Side-chain replacements in a nanobody against the toxin RelE

The site on RelE, the mRNA-degrading endonuclease of the bacterial RelBE toxin-antitoxin system, posed a problem of mixed chemistry. A helix carrying both acidic and basic side chains lay beside strands where leucine and valine mingled with polar residues, and one binding surface had to accommodate both. Every binding effect described here, like every structure, was computed by a predictive model rather than measured.

Target sequence: MGMKYEILLTDTAREHYRGLDARGRSSVKKGLKDHLTYEPAKPSRSRIKRLRGMEHPEYRLRLDPYRIFYDVSGRTVVVLAIVPKNKTAKWLETYGVYFQWQNF

Starting nanobody sequence: ELQLVESGGGLVQAGGSLTVSCAASGFAFRFYEMGWSRQAPGKERELVAAILYGGRTNYADTVKGRFTISRDNAKNTLYLQMNSLKPEDTAMYYCAKIYYSGGPKVSYWGQGTQVTVSG

Folding the sequences together gives this model.
Amino acid sequence: MGMKYEILLTDTAREHYRGLDARGRSSVKKGLKDHLTYEPAKPSRSRIKRLRGMEHPEYRLRLDPYRIFYDVSGRTVVVLAIVPKNKTAKWLETYGVYFQWQNF
Amino acid sequence: ELQLVESGGGLVQAGGSLTVSCAASGFAFRFYEMGWSRQAPGKERELVAAILYGGRTNYADTVKGRFTISRDNAKNTLYLQMNSLKPEDTAMYYCAKIYYSGGPKVSYWGQGTQVTVSG
Repeated sequence: MGMKYEILLTDTAREHYRGLDARGRSSVKKGLKDHLTYEPAKPSRSRIKRLRGMEHPEYRLRLDPYRIFYDVSGRTVVVLAIVPKNKTAKWLETYGVYFQWQNF
Repeated sequence: ELQLVESGGGLVQAGGSLTVSCAASGFAFRFYEMGWSRQAPGKERELVAAILYGGRTNYADTVKGRFTISRDNAKNTLYLQMNSLKPEDTAMYYCAKIYYSGGPKVSYWGQGTQVTVSG
């Protein structure tokens, strides 16, 4: 599909972005545009992963050393967090919203 | 351009109930984490309720079980239902746009609505 998605950072994700150094901000900005503008929900071998079992976030984008957690809502990619690789487990434990498995 | 306008505050007897509302404009409300903070006289503001993107809620221990935060994304409106009110709940209540950085923080405050609990 060639339809363009709008990319929106929540206030949390914006604060994470502001906390990066200049190289990190440039890398994340480019990575979001390059990978999420057209096919944000299409899993890839190394970049985009669907987080099954989670209601929010739905997806993770890999942009080493960062992980980008996001949802897709209509034509909008809602970026929830920009997290260093080594802090992703704690972030998901603290802020993730999980489905009840018995309903799958 | 961004506005958060609270309403519904007032005087209520201890044990009573009150709902405060917040009309939001100037941003895509449904995509943002929102909350209610309060400030009692001589105290610092404290976040008492939060509603995450996707509807999940969190509460301060002091209000858990008594307060309920909710949102209506079609009306761009945030609510706080307050039950079993106590004199110590007396405060200015602020609608808040929130974010998480080592815990919940506020990026923008509304003007506030006064809740006074007597008795």

Numbering ran sequentially along each chain, without an antibody scheme. Initially, the binder's CDR1 loop spanned the target's strands and helix, CDR2 lay mainly against the strands, and CDR3 faced the helix. Each round started from the baseline, the best design up to that point, and replacements were carried forward only if the variant ranked higher.

In round 1, p.Tyr53Arg in CDR2 was predicted to impair binding. The tyrosine had rested against target His56, Asp71, Val78 and Leu80, whereas the arginine variant could not be placed reliably. Although arginine could in principle pair with Asp71, it probably made a poor substitute for a ring covering two hydrophobic side chains.

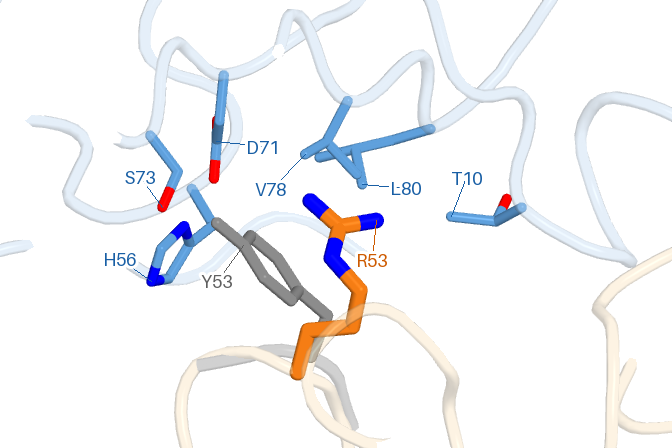
The p.Tyr53Arg variant is laid onto the earlier pose, with the old side chain in gray, the new one in orange, and target residues including His56, Asp71, Val78 and Leu80 in blue. These views use one predicted model apiece and draw its polar contacts as dashes; the text follows the consensus of the predictions, so the two can differ.

Round 2 tried p.Gly54Ala in CDR2, and predicted affinity was essentially unchanged. Glycine had only grazed target His56, while alanine settled against both His56 and Val97. The added methyl group apparently offered too little to matter, and the baseline stood.

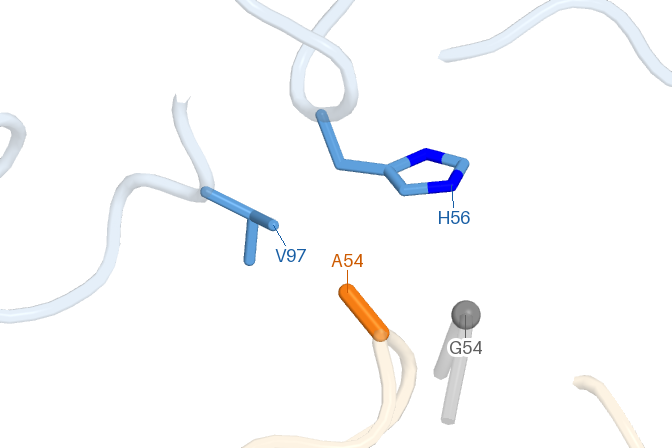
The p.Gly54Ala replacement is shown beside target His56 and Val97.

Round 3 combined p.Gly54Tyr and p.Tyr59Asp in CDR2, and the variant ranked higher. Binder Tyr54 leaned on target His56, and Asp59 brushed target Trp101, where the old tyrosine had made no lasting contact. The pose shifted, and binder Tyr100 left target Tyr95. A ring offers histidine far more surface than glycine does, but this round alone could not divide the credit. Both replacements entered the baseline.

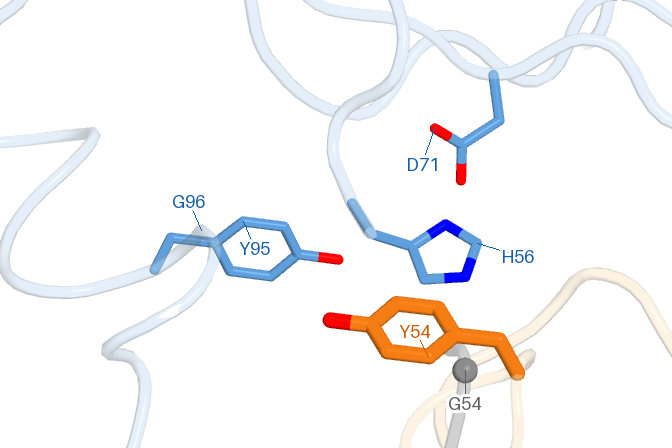
The p.Gly54Tyr replacement is shown with target His56, Asp71, Tyr95 and Gly96.

In round 4, p.Ser107Lys in CDR3 was predicted to stabilize the complex. Serine had formed a hydrogen bond to target Asp11. The longer, positive lysine lay against Asp11 and made salt bridges to both Asp11 and Glu15, a helical turn apart. That attraction seemingly outweighed repulsion from nearby target Arg14 and Arg18, and Lys107 was kept.

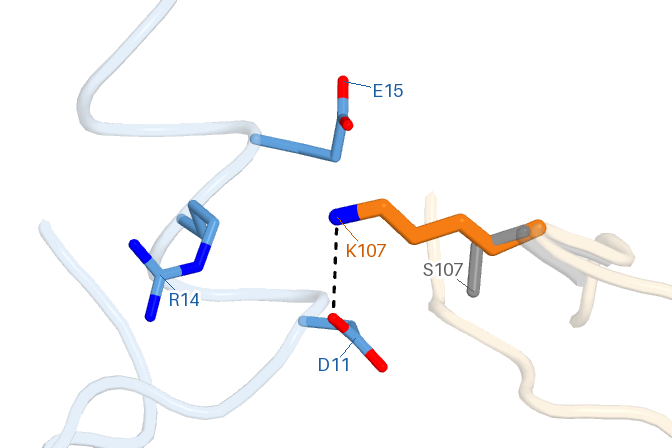
Target Asp11, Arg14 and Glu15 are drawn around p.Ser107Lys.

Round 5 made the reversal p.Tyr54Gly, which was computed to be unfavorable. Packing on target His56 gave way to glancing contact with His56 and Val97. As the pose shifted, binder Tyr53 picked up His56 and binder Lys97 lost its packing on target Asp11. Because Asp59 remained in the binder, this comparison supported a contribution from Tyr54 itself.

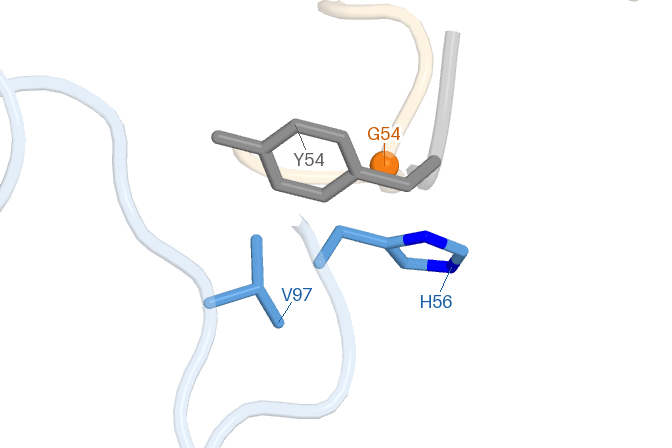
The p.Tyr54Gly replacement appears near target His56 and Val97, with the old binder laid onto the new pose.

Round 6 paired p.Tyr53Asn in CDR2 with p.Lys97Asn in CDR3, and predicted affinity was lower. Binder Tyr53 had hydrogen-bonded to target Asp71 while covering Val78 and Leu80, and Lys97 had formed a salt bridge with target Asp11. In a different pose, Asn53 made a backbone hydrogen bond with target Asp11 and a hydrogen bond to Thr12, while Asn97 found no stable partner. The new polar contacts apparently could not repay the combined losses.

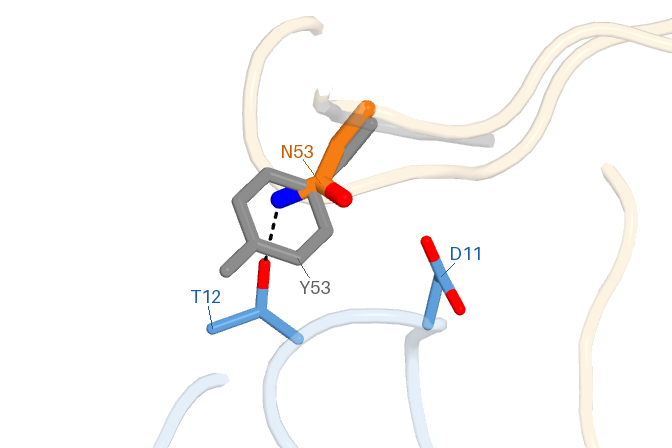
The p.Tyr53Asn replacement appears with target Asp11 and Thr12, with the old binder superimposed on the new pose.

With p.Lys97Tyr in round 7, the design ranked far lower. The lysine had supplied both packing and an opposite charge to target Asp11, and no dependable pose emerged for the variant. Lost charge, added bulk or both could have been responsible.

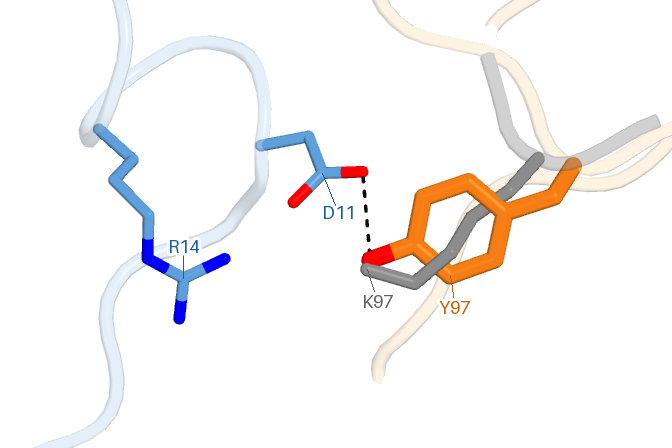
The p.Lys97Tyr replacement is shown beside target Asp11 and Arg14.

Round 8 introduced p.Ile98Arg in CDR3, which was predicted to destabilize the complex greatly. Isoleucine had made only marginal contact with target Asp11, and the variant's placement was uncertain, so the contacts did not explain the size of the loss. The isoleucine may have helped to shape the loop.

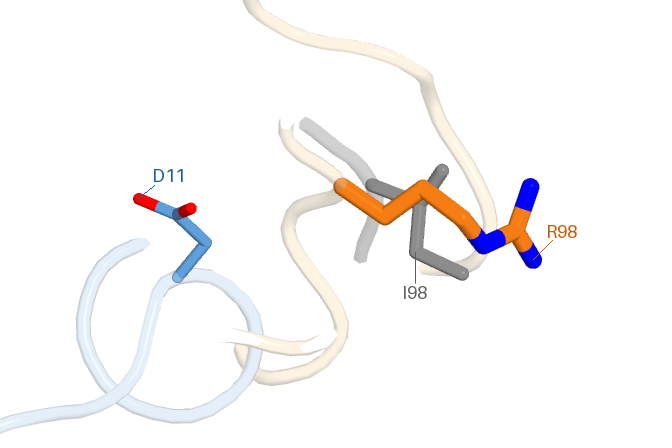
The p.Ile98Arg variant is laid onto the earlier pose near target Asp11.

In round 9, p.Tyr53Val in CDR2 and p.Tyr100Gln in CDR3 were together computed to be highly unfavorable. Binder Tyr53 had engaged target Asp71, Val78 and Leu80, while Tyr100 had made a backbone hydrogen bond with target Thr12 and rested on target Phe99. The variant had no convincing pose. Removing two rings plausibly cost too much surface, though neither replacement could be blamed separately.

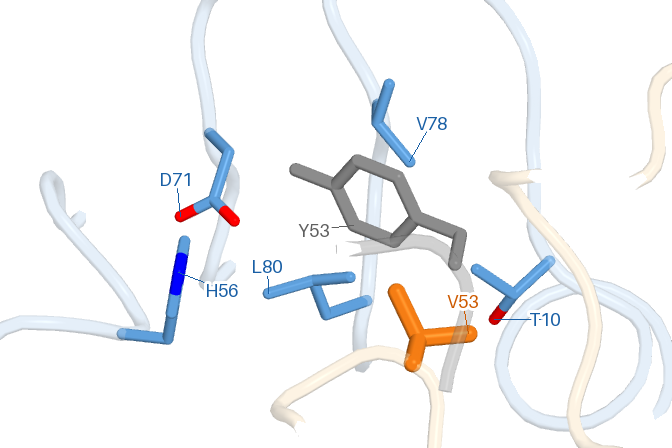
The p.Tyr53Val replacement is shown among target Thr10, His56, Asp71, Val78 and Leu80.

Round 10 introduced p.Phe31Trp in CDR1, which was predicted to improve binding. Phenylalanine had lain across target Leu8, Thr76 and Val78. Tryptophan preserved those contacts and also reached Ser73, suggesting that its broader ring covered the strands more fully. Trp31 joined the baseline.

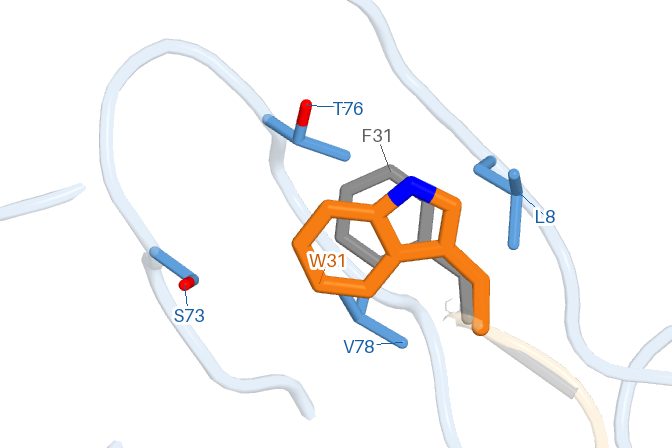
Target Leu8, Ser73, Thr76 and Val78 are drawn around p.Phe31Trp.

After p.Arg30Ala in CDR1 in round 11, predicted affinity was much lower. Arginine had hydrogen-bonded to target Ser73 in the starting design, but it had no persistent partner in this baseline, and neither did alanine. Direct contacts left the result unexplained, although an effect on loop shape or overall charge was possible.

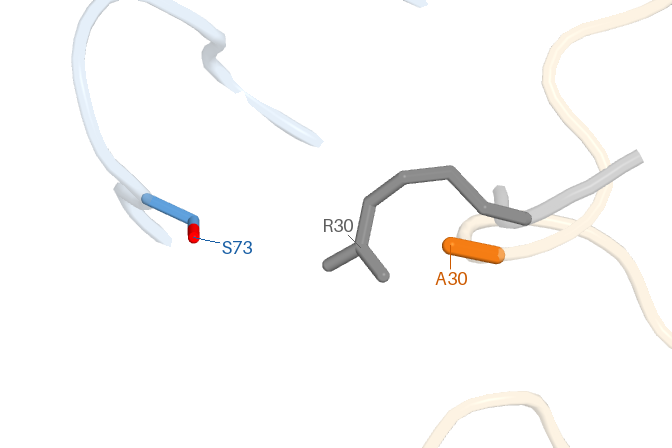
The p.Arg30Ala replacement is shown near target Ser73.

Round 12 combined p.Tyr54Phe with p.Tyr100Arg and ranked far below the baseline. Phe54 still met target His56, and Arg100 kept the backbone hydrogen bond with target Thr12 while gaining contact with Tyr95. Elsewhere, binder Glu33 lost its hydrogen bond to Thr12, and Lys97 no longer packed against target Asp11. These indirect losses may have mattered, but they could not be assigned to either replacement.

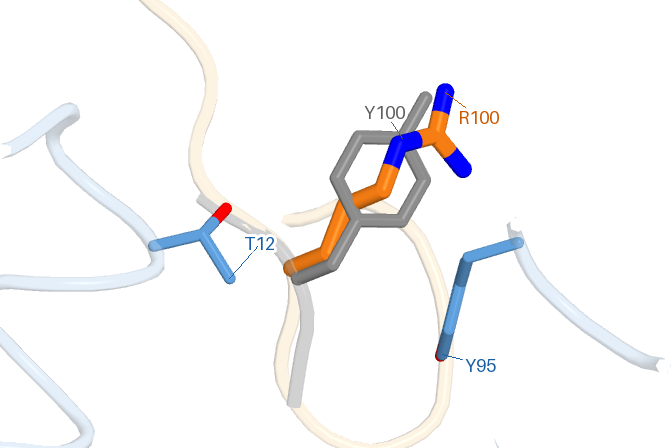
The p.Tyr100Arg replacement is shown with target Thr12 and Tyr95.

In round 13, p.Tyr100Lys was predicted to impair binding severely. The tyrosine's steady contact had been its backbone hydrogen bond with target Thr12, and the lysine variant could not be positioned with confidence. Lysine has the same backbone atoms, so the ring perhaps helped to hold CDR3 in place, or a positive charge was poorly tolerated there.

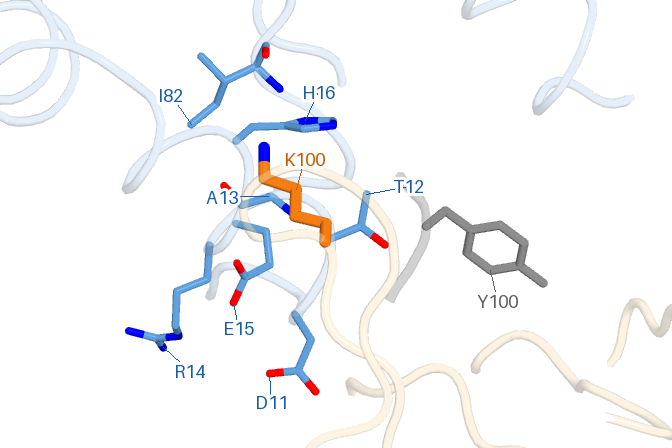
The p.Tyr100Lys variant is laid onto the earlier pose beside target Asp11 through His16 and Ile82.

Round 14 made the reversal p.Lys107Ser, and predicted affinity fell sharply. A hydrogen bond to target Asp11 replaced the salt bridges to Asp11 and Glu15, and binder Lys97 also lost its packing on Asp11. This agreed with round 4 and suggested that the two lysines engaged the helix together.

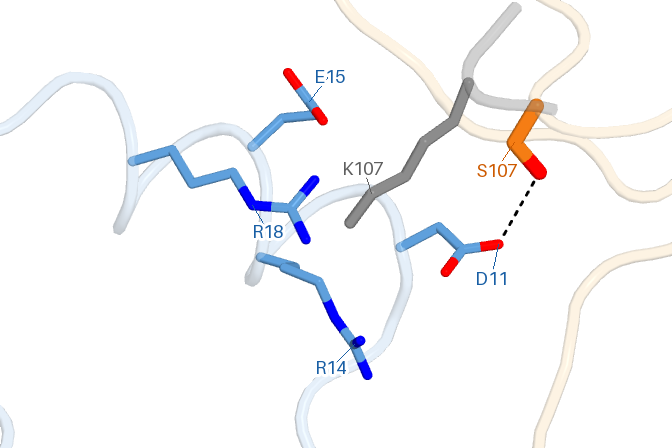
Target Asp11, Arg14, Glu15 and Arg18 are drawn around p.Lys107Ser.

Round 15 joined p.Leu52Met in CDR2 to p.Tyr99Arg in CDR3, a pair computed to be strongly unfavorable. Leucine had nestled against target Tyr95, and binder Tyr99 had lain along target Asp11 and Glu15. No reliable pose was found, leaving the cause unresolved. Adding positive charge near the acidic residues was evidently no guarantee of a predicted gain.

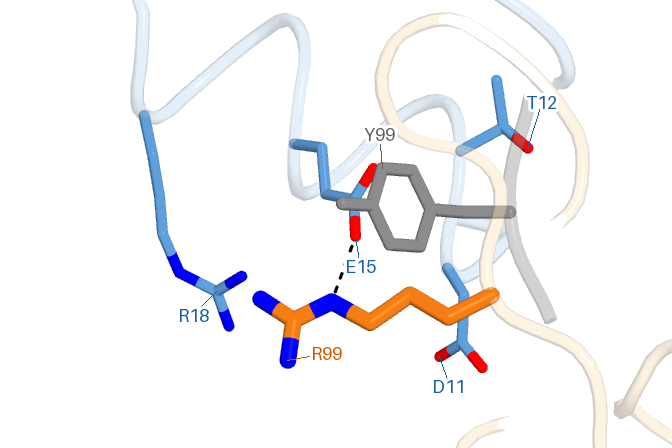
The p.Tyr99Arg replacement is shown with target Asp11, Thr12, Glu15 and Arg18.

In round 16, the variant carrying p.Glu33Asp in CDR1 and p.Gly102Asp in CDR3 ranked lower. The hydrogen bond from binder Glu33 to target Thr12 disappeared, and binder Tyr32 lost contact with target Leu8. Binder position 102 had no steady partner before or after. Aspartate, one methylene shorter than glutamate, probably lacked the reach for Thr12.

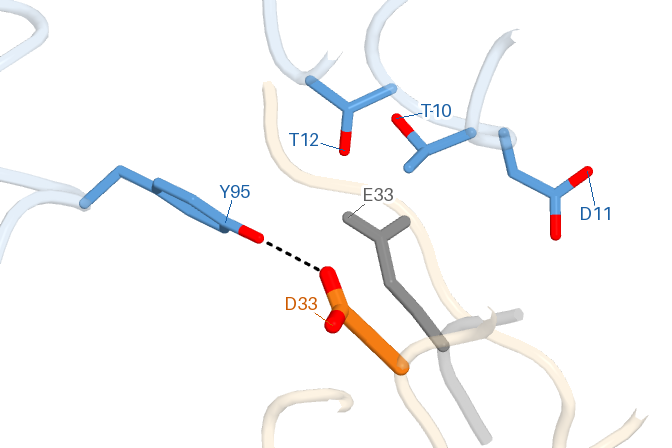
The p.Glu33Asp replacement is shown with target Thr10, Asp11, Thr12 and Tyr95.

Round 17 tested p.Glu33Asp alone, and it was predicted to destabilize the complex markedly. Asp33 merely skimmed target Thr12, while binder Tyr53 lost its packing on target Asp71 and Tyr54 gained contact with target Val97. Since the charge was unchanged, side-chain length was the likely issue. The contacts did not reveal why the loss had been milder alongside Asp102.

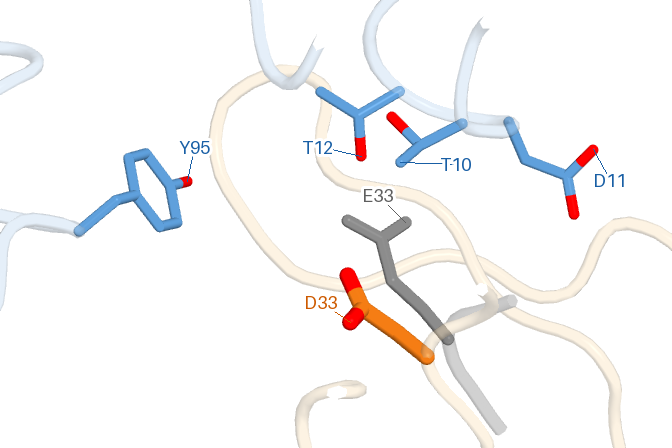
Target Thr10, Asp11, Thr12 and Tyr95 are drawn around the single replacement p.Glu33Asp.

The best design overall was the baseline established in round 10, carrying p.Phe31Trp, p.Gly54Tyr, p.Tyr59Asp and p.Ser107Lys. It ranked far higher than the starting nanobody, and its interface was predicted with moderate confidence.

Final nanobody sequence: ELQLVESGGGLVQAGGSLTVSCAASGFAFRWYEMGWSRQAPGKERELVAAILYYGRTNDADTVKGRFTISRDNAKNTLYLQMNSLKPEDTAMYYCAKIYYSGGPKVKYWGQGTQVTVSG

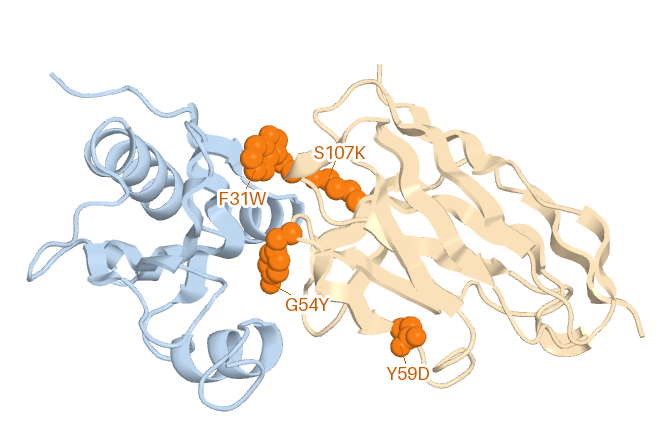
The whole final complex is shown with RelE in pale blue, the nanobody in pale orange, and side chains that differ from the start as orange spheres.

The predictions favored broad aromatic side chains over the target's strands and neighboring loop. Binder Trp31 covered target Leu8, Ser73, Thr76 and Val78, binder Tyr53 combined packing on Val78 and Leu80 with a hydrogen bond to Asp71, and binder Tyr54 met His56. At the helix, they favored long side chains with complementary chemistry: lysines at binder positions 97 and 107 for target Asp11, with the latter also reaching Glu15, and glutamate at position 33 for target Thr12. Binder Tyr32, Leu52, Tyr99 and Tyr100 completed the interface, while the separate value of Asp59 remained unknown.

The predictions argued against shortening binder Glu33 or Lys107, replacing Lys97 with tyrosine, or removing the rings at positions 53 and 54. They also favored keeping Arg30 and Ile98 despite their scant contact with RelE. Added positive charge was favored only at binder position 107, where it reached two acidic partners, and every variant that introduced it at position 53, 98, 99 or 100, alone or with another replacement, ranked lower.